Tuning a minibinder against a Loa loa DB domain protein

The target is a protein from Loa loa containing a DB domain, whose function is unknown. The binder is a helical miniprotein of 68 residues.

Target sequence: MLVVPGLSIHPLSQFFSVCGTVDAEFAPCVQKEIADQIFYDCCKLYIKPECHELCRYETNRDMAQLLLLEIFHTKKCSLDNVPAVLYCASQNRDNRLCCRQFGLTSGKLGVRREFLRMCDPFHFYIPMLRDYDFVCLSNWNIIMYCHHGGLMY

Starting binder: MSKNLSPEALKIFRELMDLLEELAITKDEKEREEIKKKFREVIKEAKEKKLPSEYIKGFESLFKSFLQ

Predicted starting complex, target first:
């Protein structure tokens, strides 16, 4: 039951968690390399090459924010492409439960709705993005973590 | 795109992003001006430390969208 100090941590606890569920903190069932390829292949069909750098499950907050900054403000990719990127990331799954668990509903007025729409792009129209929608994009890492965790193979 | 940013560069760029997030949700004009002033100070610091200019230009472009 308790982990003994000084021993290898948690091989046994891994056996009790089913991937992609609340109990596993939405740990993904699909390995990142495979997930990224699925995402990228969708983007190749629907999104111009200039935006394809968005088409990976980047879950580090700093790297995700800098990726978005570089793509949208220093390159020719526009915010108009965000709904298509999110559709490809989600693979038509509703990942709002994961996004909620990781705090996209925390405290900031109005920001919670914008975050949740990004976690279920199949069921919600994502309108033309405005400045406050960038705040939702500043949590791109959580959105990508949850879409990756929602993949089933 | 460069993936080899120093810890100092990441810290400064994180501060810039946090200021833009705060500006996006702040309605009081006096508070907004203080945030803008701080943003300009951090941008100046980033330039003095010669952090990658493509990111600095990205932050300046995004900041411009909040000046309306």
């Amino acid at each position: 039951m308790l982990v003994v100090p000084g021993l290898s941590i948690h091989p046994l606890s891994q056996f009790f968690s089913v991937c992609g569920t609340v109990d596993a903190e939405f740990a993904p069932c699909v390995q990142k390399e495979i997930a990224d390829q699925i995402f990228y292949d969708c983007c190749k069909l629907y999104i111009k090459p200039e935006c394809h750098e968005l088409c990976r499950y980047e879950t580090n907050r700093d790297m995700a924010q800098l990726l978005l900054l570089e793509i949208f403000h220093t390159k020719k990719c526009s915010l108009d492409n965000v709904p298509a990127v999110l559709y490809c990331a989600s693979q038509n799954r509703d990942n709002r439960l994961c996004c909620r668990q990781f705090g996209l509903t925390s405290g900031k007025l109005g920001v919670r709705r914008e975050f949740l729409r990004m976690c279920d792009p199949f069921h919600f129209y994502i309108p033309m993005l405005r400045d406050y929608d960038f705040v939702c994009l500043s949590n791109w890492n959580i959105i990508m973590y949850c879409h990756h965790g929602g993949l089933m193979y | 795109m460069s993936k080899n940013l120093s810890p100092e560069a990441l810290k400064i760029f994180r501060e810039l992003m946090d200021l833009l997030e705060e500006l996006a949700i702040t309605k009081d004009e006096k508070e907004r001006e203080e945030i803008k002033k701080k943003f300009r100070e951090v941008i100046k610091e980033a330039k003095e430390k010669k952090l990658p200019s493509e990111y600095i230009k990205g932050f300046e472009s995004l900041f411009k969208s909040f000046l309306q």

The site spans a target helix running through R61 to H73, another helical stretch around F134, and a loop carrying K108 and L109. Everything said here about structures and binding comes from computed predictions, not measurements. Substitutions are always in the binder, and each variant is compared with the working design, the best so far.

The first variant combines L10R, I25F, S61F and L62G. The original residues respectively meet target M63, K108, H73 (faintly) and F134. The changes are predicted to destabilize the complex. No reliable pose emerges, though losing the leucine against target F134 is one plausible cause.

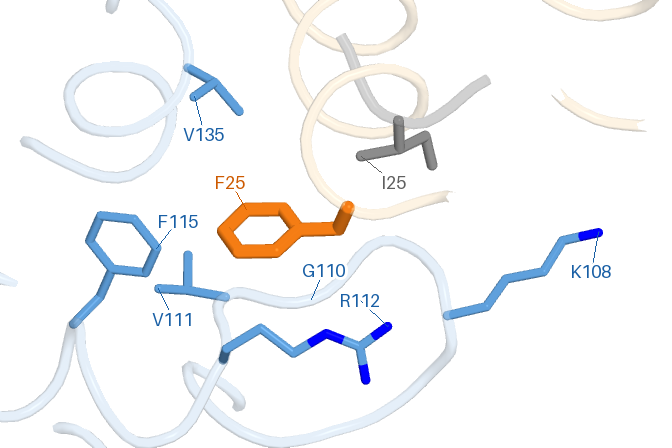
I25F near target K108, F115 and V135, with the old side chain gray, the new one orange and target residues blue. Each close-up shows one of several predicted models, with close polar atoms joined by dashes; a bond that most other predictions lack is treated as absent in the text.

Next, I25L and L62R revisit the positions facing target K108 and F134. This is likely a poorer binder than the working design. Its placement is again uncertain, but a charged arginine probably suits that aromatic patch badly.

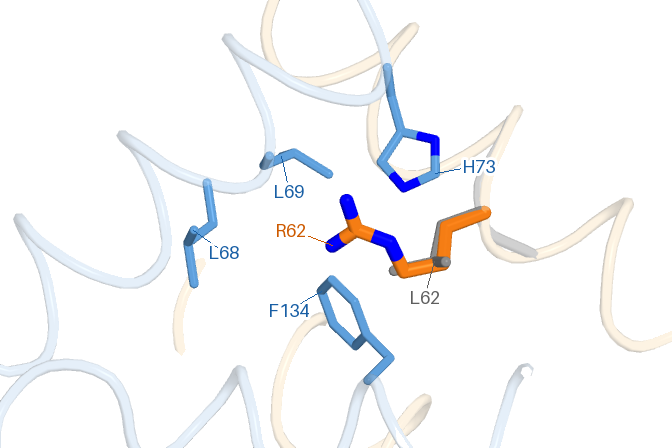
L62R laid onto the earlier design's pose, beside target L69, H73 and F134.

E54V, K57E, S61E and L62I all fall in helix 3. Binder E54 grazes target T74, K57 has no stable partner, S61 brushes target H73, and L62 rests on target F134. The binder is now predicted to bind far more readily, and this becomes the working design. V54 lies against target E70, and I62 keeps the F134 contact. Both new glutamates hydrogen-bond to target H73, and E61 also forms a salt bridge with target K75, although it sits near the like-charged D131. The added polar pairing may explain the gain, but no substitution is tested alone.

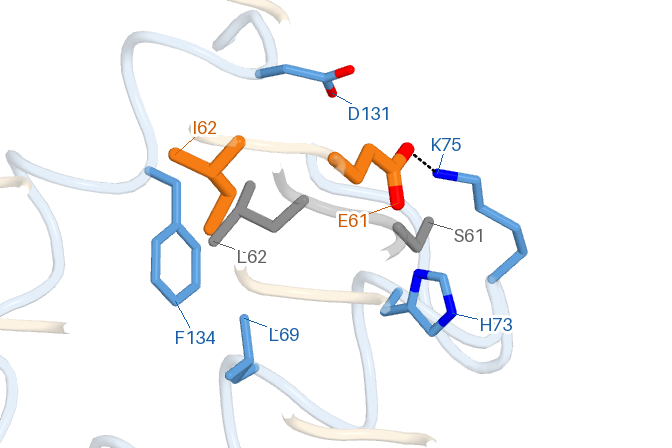
L62I and S61E with target H73, K75, D131 and F134.

M1K, I25K, F59R and S65A replace residues touching target E53, K108/L109, L69 and Y132, respectively. Predicted binding is much lower. The complex cannot be modelled reliably; putting positive charges where nonpolar side chains sat, one beside target K108, may be responsible.

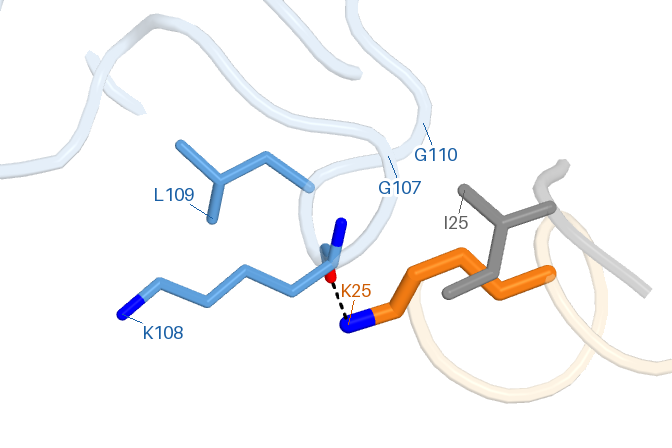
I25K beside target K108 and L109.

Y55R and E57L remove a tyrosine lying on target L66 and L69 and a hydrogen bond to target H73. The pair strongly destabilizes the modelled complex. R55 keeps L66 and gains a salt bridge to target E70, but loses L69, while L57 only skims H73. The new charge pair apparently cannot repay those losses.

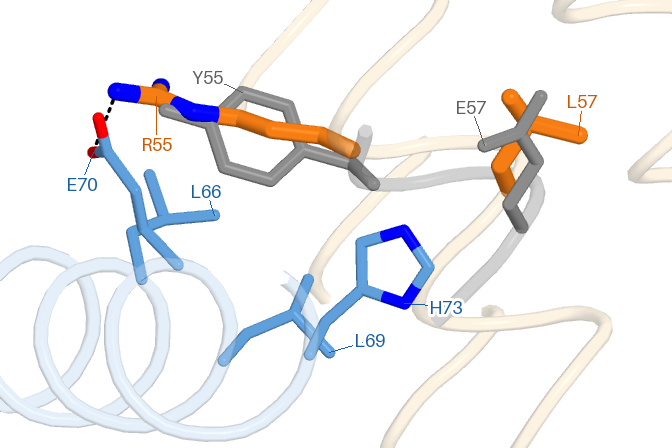
Y55R and E57L with target L66, L69, E70 and H73.

Then come R14L, A24L, V54Q and E57K. Binder R14 forms a salt bridge with target D62, A24 grazes target V135, V54 meets target E70, and E57 bonds to target H73. The result is likely a much poorer binder. There is no dependable pose, but giving up the polar links on both helices could account for it.

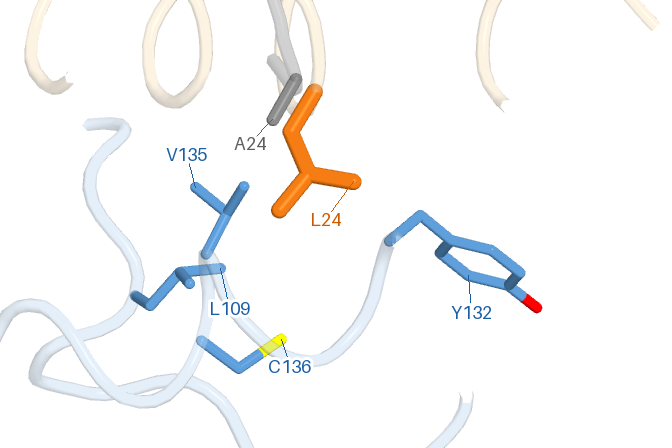
A24L near target L109, Y132 and V135.

D18N and F59M alter a salt bridge to target R61 and a contact with target L69. The model has this variant binding more readily, so both are carried forward. The new residues only brush those partners, while binder L20 and E21 gain contact with target F134, and binder E61 no longer crowds target D131. The benefit may come from this resettling.

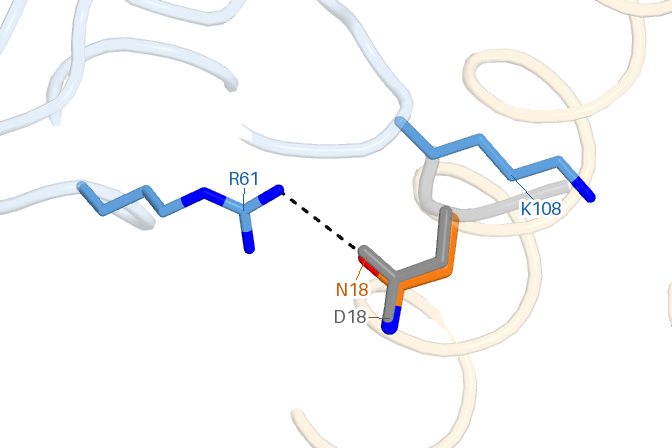
D18N with target R61 and K108.

M1Y, E21I, E57D and E61F come next. Binder M1 lies on target L66 and L67; E21 pairs with target R61 and touches L109 and F134; E57 and E61 bond to target H73. Computed binding is far lower. Y1 makes only glancing contacts, I21 meets target F134 and S138 without the salt bridge, and neither D57 nor F61 hydrogen-bonds to H73. The glutamates' reach and polarity probably both matter.

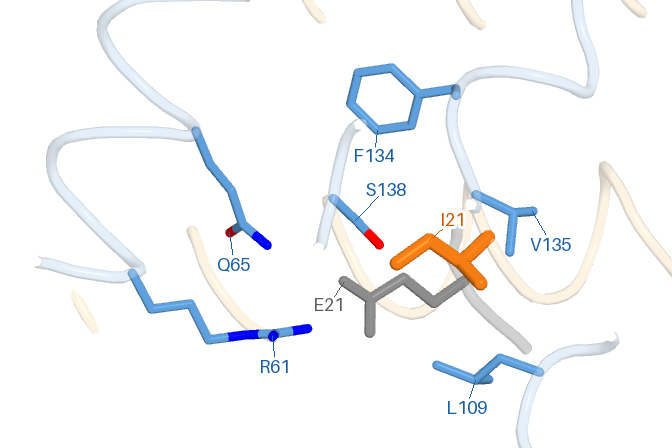
E21I among target R61, Q65, F134 and S138.

L5V shortens a residue resting on target L66, and E31K reverses a charge away from the interface. Together they are predicted to destabilize the complex. V5 still reaches L66, but the pose shifts and binder F13 loses target Q65 and L69, which may be the cost.

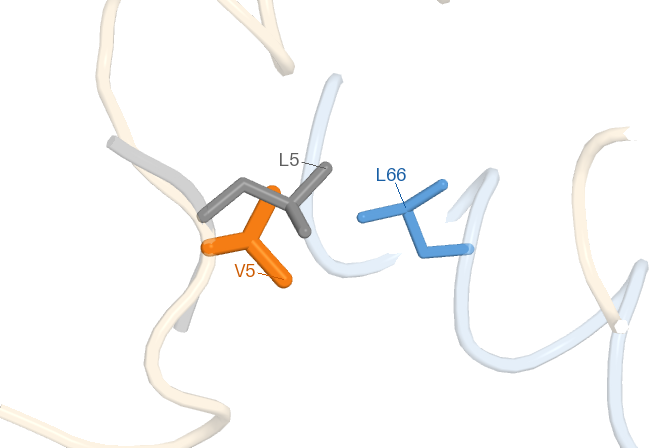
L5V beside target L66.

In L10Y, R14Q, L20F and F66L, the first two positions contact target D62, while L20 sits on target F134 and F66 grazes it. This is likely a far poorer binder. With no trustworthy pose, the lost R14 salt bridge and the bulkier rings at 10 and 20 are only suspects.

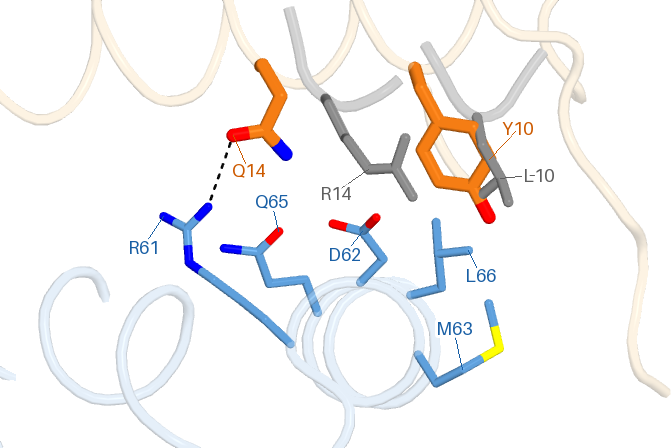
L10Y and R14Q with target R61, D62, M63 and L66.

Another variant carries S2M, N4D, L5V and V42A. Binder S2 skims target E70, L5 rests on target L66, and the other two have no stable contact. It is expected to bind more readily and becomes the working design. M2 now lies against target M63, a plausible hydrophobic gain, while V5 just brushes L66 and D4 and A42 stay clear. Since L5V also appears in a losing variant, its companions seem to decide the result.

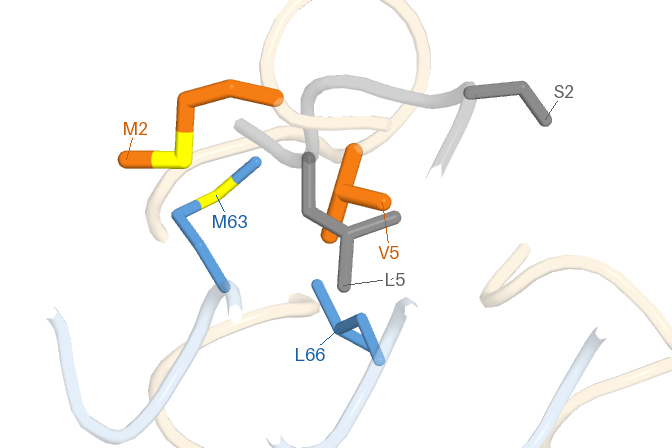
S2M and L5V with target M63 and L66, the old binder laid onto the new pose.

K36E and K64E reverse two charges with no regular target partner. Predicted binding holds about steady, and the working design stays. Neither glutamate finds a partner, which probably explains the indifference.

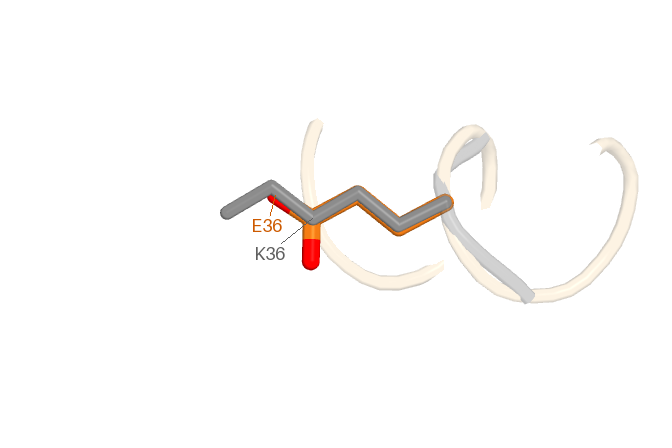
K36E, with no target residue close enough to draw.

L10M, E61L, I62T and F66I change residues that meet target D62, H73, F134 and again F134. They greatly destabilize the predicted complex. M10 adds target L66, but T62 and I66 both leave F134, and L61 touches target H73 without a hydrogen bond. Binder E57 loses its bond there too, so helix 3 seems to lose both of its holds.

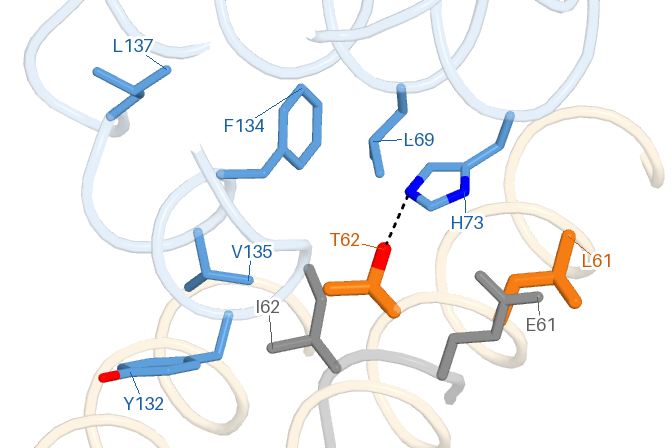
I62T and E61L with target L69, H73 and F134.

L10K, F13T, M17T and N18Q run along helix 1. Binder L10 meets target D62, F13 spans target Q65, L66 and L69, M17 lies on target Q65, and N18 grazes target R61. This variant is likely a much poorer binder. No clear pose results; small polar threonines presumably cannot fill the space of F13 and M17.

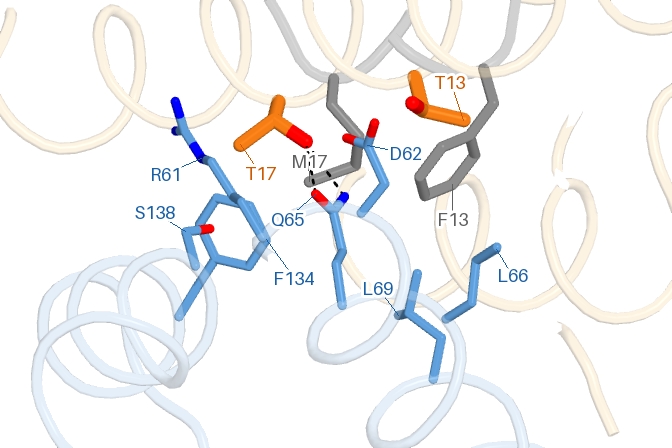
F13T and M17T with target Q65, L66, L69 and F134.

M2S, L10A, G58A and M59Y alter contacts with target M63 and D62, and light ones around target L69 and H73. The binder is predicted to bind far less readily. A58 and Y59 press closer to L69, but S2 lets go, A10 hardly reaches D62, and binder F13 and L20 lose contacts. Extra bulk on helix 3 may displace helix 1, or the trimmed side chains may simply be missed.

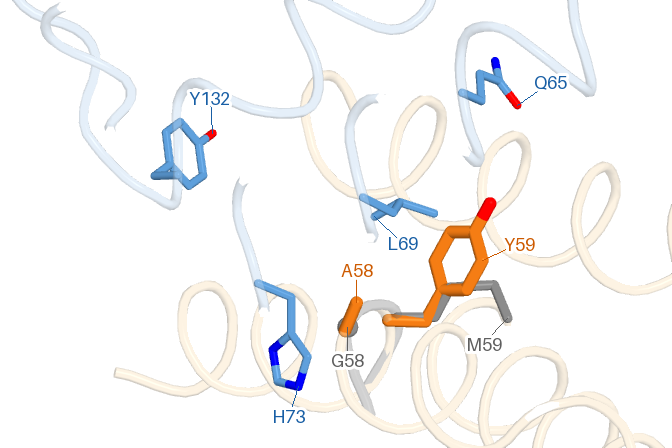
G58A and M59Y with target Q65, L69 and H73.

M17F, L20I, A24S and E61S affect residues touching target Q65, target F134, nothing consistently, and target H73, respectively. Modelled binding is much lower. F17 adds target F134 and S138, but I20 moves to target V135, which S24 grazes, and S61 loses the H73 hydrogen bond. That bond and the L20 contact may be worth more than the new ring.

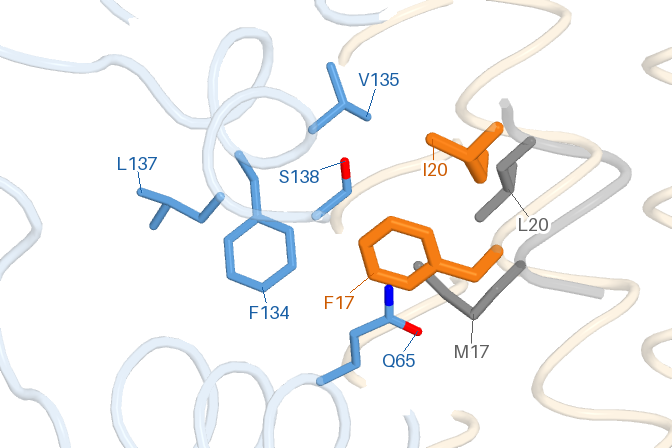
M17F and L20I with target Q65, F134, V135 and S138.

V5A, F13L, I25W and Y55V change a light contact with target L66, the isoleucine on target K108 and L109, and both aromatics covering target L66 and L69. The set is predicted to destabilize the complex severely. No convincing pose forms, perhaps because the leucine patch loses its cover or tryptophan crowds the loop.

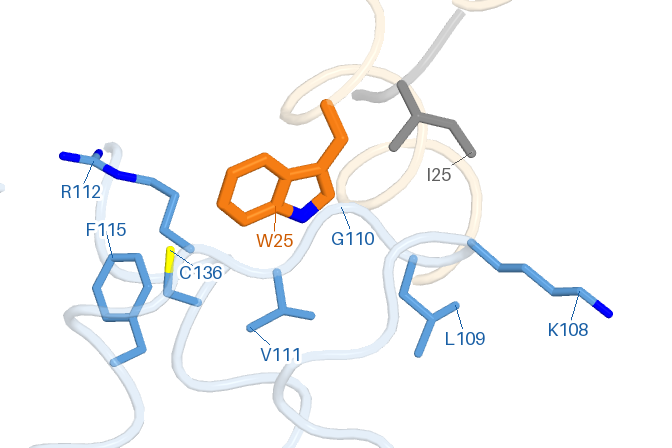
I25W with target K108, L109 and F115.

The best design overall is predicted to bind far better than the start, with a confidently modelled interface. It carries S2M, N4D, L5V, D18N, V42A, E54V, K57E, F59M, S61E and L62I.

Final binder: MMKDVSPEALKIFRELMNLLEELAITKDEKEREEIKKKFREAIKEAKEKKLPSVYIEGMEEIFKSFLQ

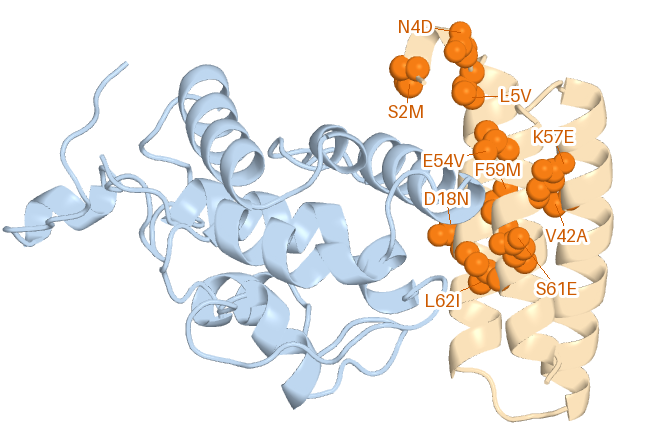
The final complex, target pale blue and binder pale orange, with side chains that differ from the start as orange spheres.

What the predictions favor for this target is a hydrophobic center with polar anchors around it, bearing in mind that substitutions always come in groups. Target L66 and L69 suit aromatics at binder positions 13 and 55. Target F134 suits nonpolar side chains, here L20, I62 and F66. Binder L10 and M17 fill in along target D62 and Q65, methionines at 1 and 2 cover target M63, and I25 fits the K108/L109 loop.

For the anchors, the predictions favor binder R14 against target D62, E21 against target R61 and S138, and glutamates at 57 and 61 for target H73. They argue against breaking those links, shrinking the central aromatics, or putting charged or small polar residues into the hydrophobic center. Extra contact alone is no guarantee of better predicted binding, and reversing charges that have no target partner brings no predicted gain.